# Shaping a minibinder for a grass NB-ARC protein

A phenylalanine sits just past the end of a target strand, where the chain enters a loop rich in charged residues. That strand, the loop and a nearby hydrophobic patch form our site on an NB-ARC domain-containing protein from Poaceae.

Here is the target: MPELVDISLEIFDRLDKLPDSVIFPQCLRRLLLTAKFIKEDPMPILEKLPCLVFLFLSGYKGHTMLCSAQGFPRLTHLSLDNFYTEEWIIEIGALPRLSHLSIMRFPNMSKLPQGLGQLPFLEELFLQIVPKISDNDITWKYLQGKGCKYTVIYRLLYIHGFSTTLFAFSVAVALFSLYTARVH

Here is our starting 64-residue binder: MPKYKLEIIKSGKTPDARPPTDEDMKEINKAYNEIDSSSDRLAYALEAAKAYSKGLSSAKLILR

In silico complex, binder last:
């Protein structure tokens, strides 16, 4: 629908997969999708949205995530939270306009995807609660050397089963709100 | 006893917008509860949001 440009989805149901990209409003500029559980990789669907500029996505429980060449053609802000991803594959030519990336609560990913180093306009990388990623991660060091700003890495020790994970939501919501205010 | 619930919350302020009425939402939720697949329920929710979003720029959907 040409009128609907912002959607917030709160999905409490268990979701096997997203519907095909053509089901989403094709003029959609901002999507905040908070899910309890998504089984199949949502990125191959969402990356086809032709006008998407801001994406917040949470709740993918699969181990592999793929962003394809020419995927997310207009996306500038990507925030991912509470993902069980072990491997994130970013093909050359994916995310050609991405400037701000937030990765929050990725307990199973042991290294940043090398494809991040190939993103031509990446300016800020925010990392929070990424316990398996080294402070000396090769891709992160490469991005710092290129002048990528604003990097925060928290390493959490799961002592007595507690962590400081609650701040991840506030950062993502604040970024979405600031983007909405700047566009209007 | 419905097993699922869809909420569509208007957040746009265009004067041409017609949000779903309570009666519209009852019809929407009746159909929503007949859908077996979670992916198809989300597809239905998105189609409903598009149908009721003429003149709206934003919507919030809650799928239970």
């Amino acid at each position: 629908m040409p009128e609907l440009v912002d959607i917030s989805l709160e999905i409490f149901d268990r979701l096997d997969k997203l519907p095909d990209s053509v089901i989403f409003p094709q003029c959609l500029r901002r999507l905040l999708l908070t899910a309890k559980f998504i089984k199949e990789d949502p990125m191959p669907i969402l990356e086809k949205l032709p006008c998407l500029v801001f994406l917040f996505l949470s709740g993918y429980k699969g181990h592999t995530m793929l962003c394809s060449a020419q995927g997310f053609p207009r996306l500038t802000h990507l925030s991912l939270d509470n993902f069980y991803t072990e491997e994130w594959i970013i093909e050359i030519g994916a995310l050609p306009r991405l400037s701000h990336l937030s990765i929050m609560r990725f307990p199973n990913m042991s290294k940043l995807p090398q494809g991040l180093g190939q993103l031509p306009f990446l300016e800020e990388l925010f990392l929070q609660i990424v316990p398996k990623i080294s402070d000396n991660d090769i891709t992160w060091k490469y991005l710092q050397g290129k002048g990528c700003k604003y990097t925060v890495i928290y390493r959490l020790l799961y002592i007595h089963g507690f962590s400081t994970t609650l701040f991840a939501f506030s950062v993502a919501v604040a970024l979405f709100s600031l983007y909405t205010a700047r566009v209007h | 006893m419905p097993k699922y619930k869809l909420e569509i919350i208007k957040s746009g302020k265009t004067p041409d917008a017609r949000p779903p009425t309570d009666e519209d939402m009852k019809e929407i939720n009746k159909a929503y509860n007949e859908i077996d697949s979670s992916s198809d329920r989300l597809a239905y929710a998105l189609e409903a949001a598009k149908a009721y979003s003429k003149g709206l720029s934003s919507a919030k959907l809650i799928l239970r």

Every structure and outcome here is a model's prediction, not an experimental measurement.

The binder's second strand pairs with the target backbone from Val5 to Phe12, while its second helix lies across the loop and patch. We compare each candidate with the reference, the best design so far.

## Y4N and R41Y

This candidate is expected to be a much weaker binder. In the reference, loop residue Tyr4 rests against target Asp13, and helix residue Arg41 forms a salt bridge with it. Losing that charge pairing may matter, but the candidate has no reliable pose, and we cannot separate the mutations.

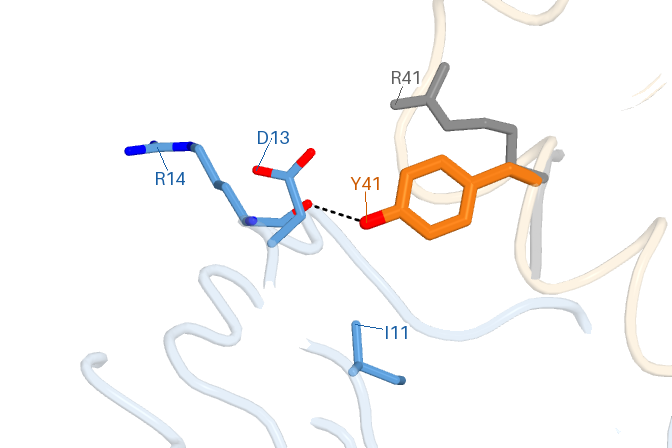
R41Y beside target Ile11, Asp13 and Arg14, with the old side chain gray, the new one orange and target residues blue. Dashes in these pictures mark polar contacts in a single prediction; the text follows the consensus of the predictions, so the two can differ.

## S39R and S58P

Together these are predicted to diminish binding sharply. Binder Ser39, on the helix, hydrogen-bonds to the backbone of target Lys17, and strand residue Ser58 touches target Asp6. The new arrangement is uncertain. Arginine may crowd the loop, and proline, lacking an amide hydrogen, often disrupts strands.

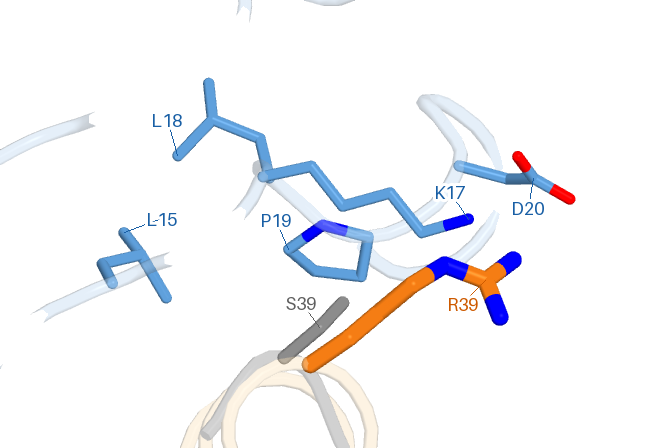
S39R overlaid on the reference pose, with target Leu15 and Lys17 through Asp20.

## L42M and A49D

We get a far poorer predicted binder, which cannot be placed with confidence. On the reference helix, Leu42 nestles among target Leu9, Ile11, Leu15 and Pro19, while Ala49 grazes target Leu4. Flexible methionine may fit less snugly, or aspartate may bring charge into oily surroundings.

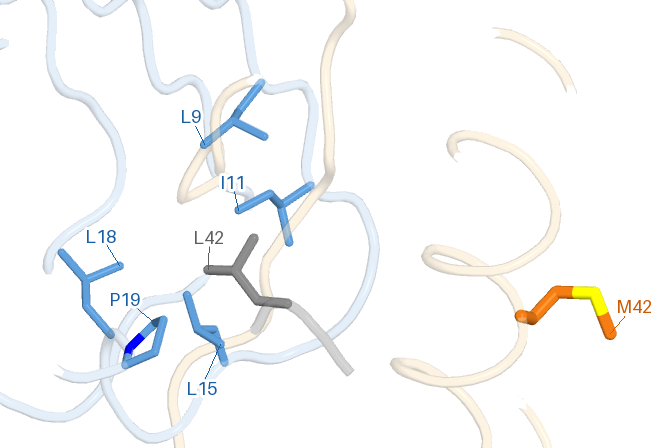
L42M overlaid on the reference pose, among target Leu9, Ile11, Leu15, Leu18 and Pro19.

## I9F and A43V

Predicted binding stays about the same. Position 9, on the binder's first strand, makes no lasting target contact either way. On the helix, Val43 keeps alanine's contact with target Pro19 and adds Ile23, without a net benefit. The starting design remains our reference.

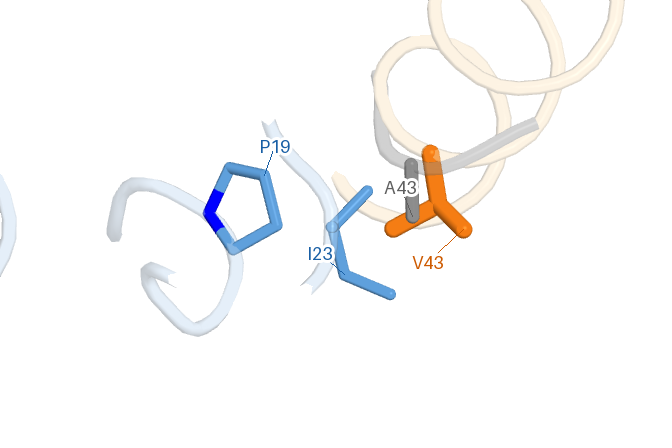
A43V beside target Pro19 and Ile23.

## E47L and K54W

This pair is expected neither to help nor to hurt. On the binder helix, Leu47 leans on target Ile23, which glutamate only brushes, and loop residue Trp54 finds target Met1, where lysine has no steady partner. Extra hydrophobic contact is no guarantee of improvement, and neither mutation is kept.

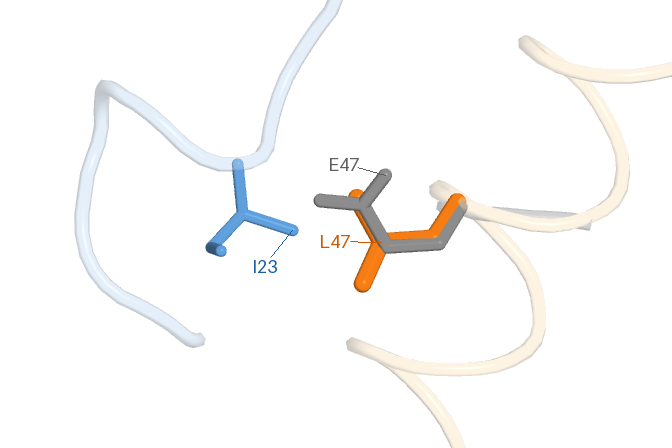
E47L beside target Ile23.

## S39D and A43I

These helix mutations are predicted to boost binding, and both enter the reference. Where serine bonds to the backbone of target Lys17, Asp39 bonds to those of both Asp16 and Lys17. A carboxylate suits backbone amides, perhaps enough to offset the like charge of Asp16. Binder Ile43 extends from target Pro19 to Ile23. Valine reaches the same partners without a gain, but isoleucine is larger, so the credit stays with the pair.

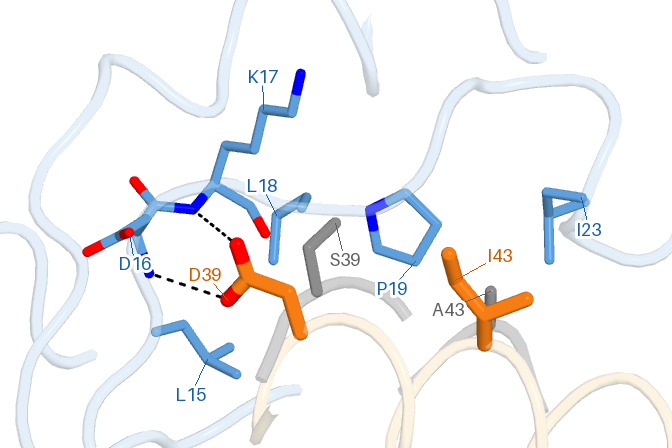
S39D and A43I with target Leu15 through Pro19, and Ile23.

## D39L and S58T

The result is expected to be a much weaker binder. Leu39 touches target Leu15 and Pro19 but gives up aspartate's hydrogen bonds. Binder Thr58 loses the bond that serine now makes to target Asp6. Hydrophobic contact seems a poor substitute for these polar links.

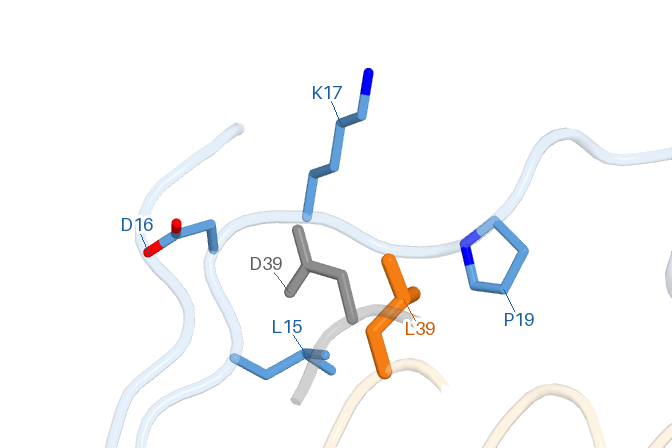
D39L with target Leu15, Asp16, Lys17 and Pro19.

## R41A and A59H

These mutations are expected to hurt badly, and no dependable pose emerges. Ala41 cannot form the salt bridge to target Asp13. Binder Ala59 pairs its backbone with target Asp6 and Ser8, and bulky histidine might push the strands apart.

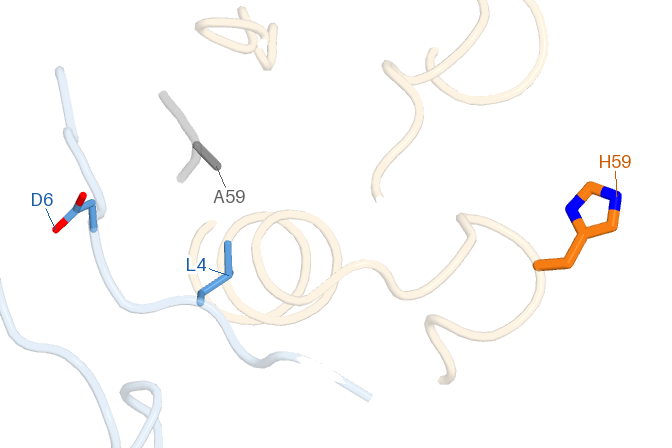
A59H overlaid on the reference pose, near target Leu4 and Asp6.

## D39A and L63M

Here we have a poorer predicted binder. Ala39 loses the hydrogen bonds to the target loop and only skims Leu15 and Lys17. On the binder strand, Met63 retains leucine's backbone pairing with target Glu10 and Phe12 and its contact with Ile11, adding Leu9. The missing bonds are a plausible cause, though neither mutation is tested alone.

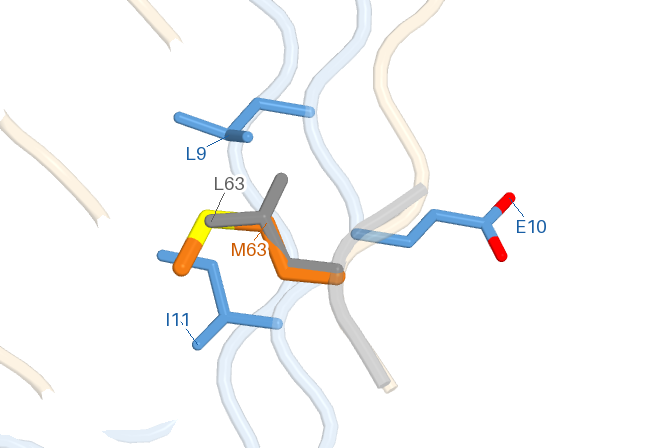
L63M beside target Leu9, Glu10 and Ile11.

## L46Y and L63I

Binding is predicted to diminish greatly. In the reference, helix residue Leu46 meets target Leu9, Ile23 and Phe24, and Leu63 lies against target Ile11. Tyrosine may be too large or polar, and isoleucine branches differently, but without a trustworthy pose these remain guesses.

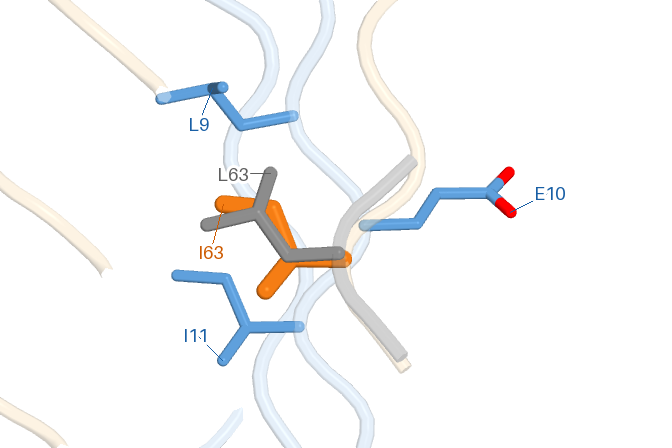
L63I beside target Leu9, Glu10 and Ile11.

## K10F and L61I

This candidate is expected to be a stronger binder and becomes the reference. On the binder's first strand, Lys10 has no steady target contact, whereas Phe10 settles against target Leu4, as binder Ala59 now does too. Ile61 preserves leucine's backbone pairing with target Ser8 and Glu10 and its contact with Leu9. Covering Leu4 could explain the gain, although isoleucine's preference for strands may contribute.

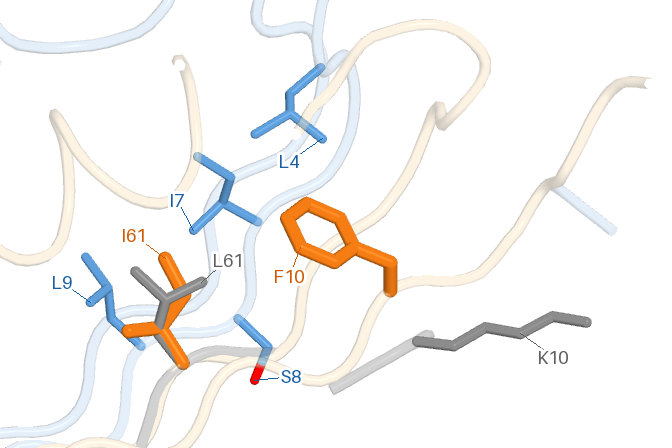
K10F and L61I with target Leu4, Ile7, Ser8 and Leu9.

## D39H and A59D

The pair gives a far poorer predicted binder, in a different pose. His39 keeps only the bond to the backbone of target Lys17. Binder Asp59 loses alanine's strand pairing and its contact with target Leu4, perhaps because aspartate suits neither strands nor hydrophobic neighbors.

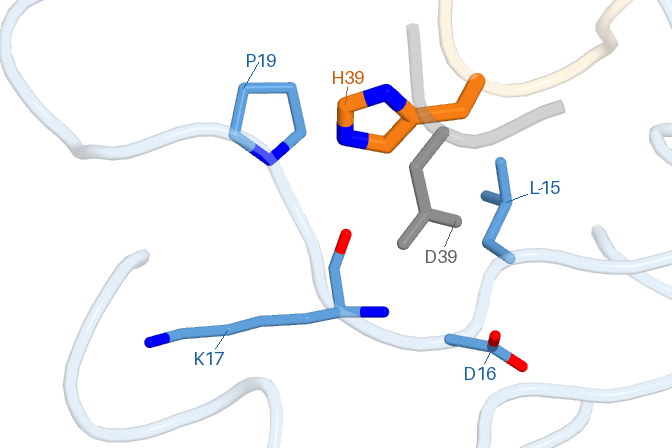
D39H with target Leu15, Asp16, Lys17 and Pro19.

## R41E and L56Q

These are predicted to diminish binding steeply. Glu41 loses arginine's salt bridge and may be repelled by target Asp13, while nearby binder Ser38 lets go of target Asp13 and Arg14. In a binder loop, Gln56 merely brushes target Glu3 and Leu4, as leucine does. The contacts suggest charge reversal as a cause, without isolating it.

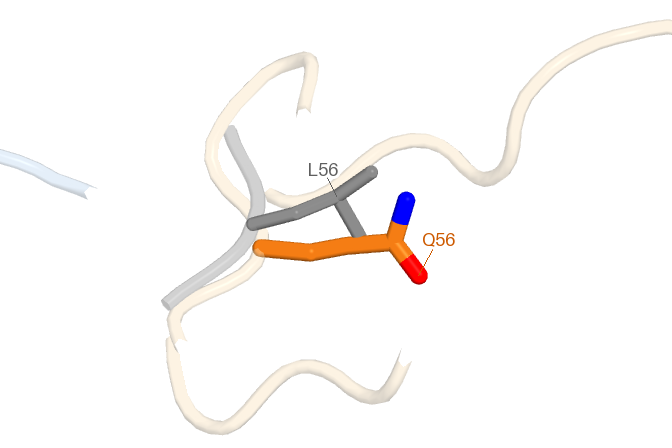
L56Q, with no target residue near enough to draw.

## E47M and G55K

This combination is expected to hurt. Met47 loses glutamate's faint contact with target Ile23, and binder loop position 55 grazes target Glu3 instead of Pro2. Binder Ala59 also leaves target Leu4. The loop may need glycine's flexibility, but these small shifts offer no clear explanation.

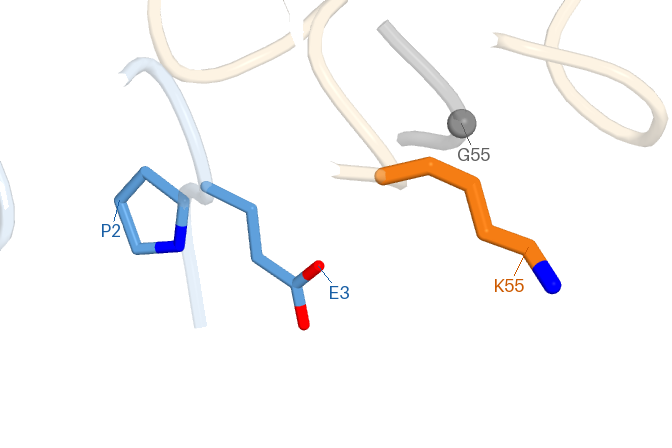
G55K near target Pro2 and Glu3.

## L46E and L56I

We expect a much weaker binder, and its placement is unresolved. In the reference, Leu46 sits against target Ile23 and Phe24, while Leu56 is peripheral. Burying glutamate in that hydrophobic patch is probably costly, though L56I may share responsibility.

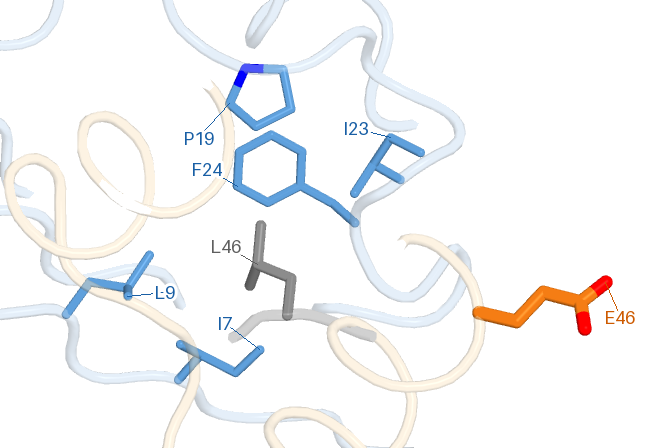
L46E overlaid on the reference pose, with target Ile7, Leu9, Pro19, Ile23 and Phe24.

## K10F, S39D, A43I and L61I together

The best design carries these four mutations and is a far better predicted binder than the start, with a confidently modelled interface.

Its sequence is: MPKYKLEIIFSGKTPDARPPTDEDMKEINKAYNEIDSSDDRLIYALEAAKAYSKGLSSAKIILR

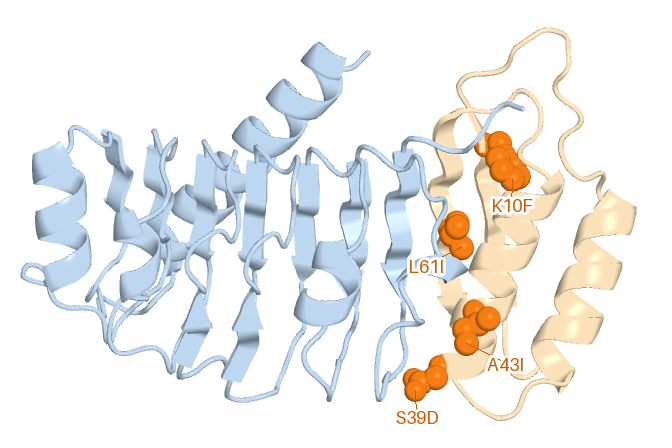
The final complex, with the target pale blue, the binder pale orange and the K10F, S39D, A43I and L61I side chains as orange spheres.

So what does this target want? The predictions favor a binder strand, residues 57 to 63, paired with the target backbone, with small Ala59 and hydrophobic Ile61 and Leu63. Alongside it, Phe10 covers target Leu4.

On the helix, they favor aliphatic side chains at 42, 43 and 46 over the hydrophobic patch, aspartate at 39 for the target loop's backbone, and arginine at 41 opposite target Asp13.

Because the mutations come in pairs, the warnings are tentative: avoid proline at binder position 58, bulk or charge at 59, tyrosine or glutamate at 46, and giving up the hydrogen bonds at 39 or the positive charge at 41.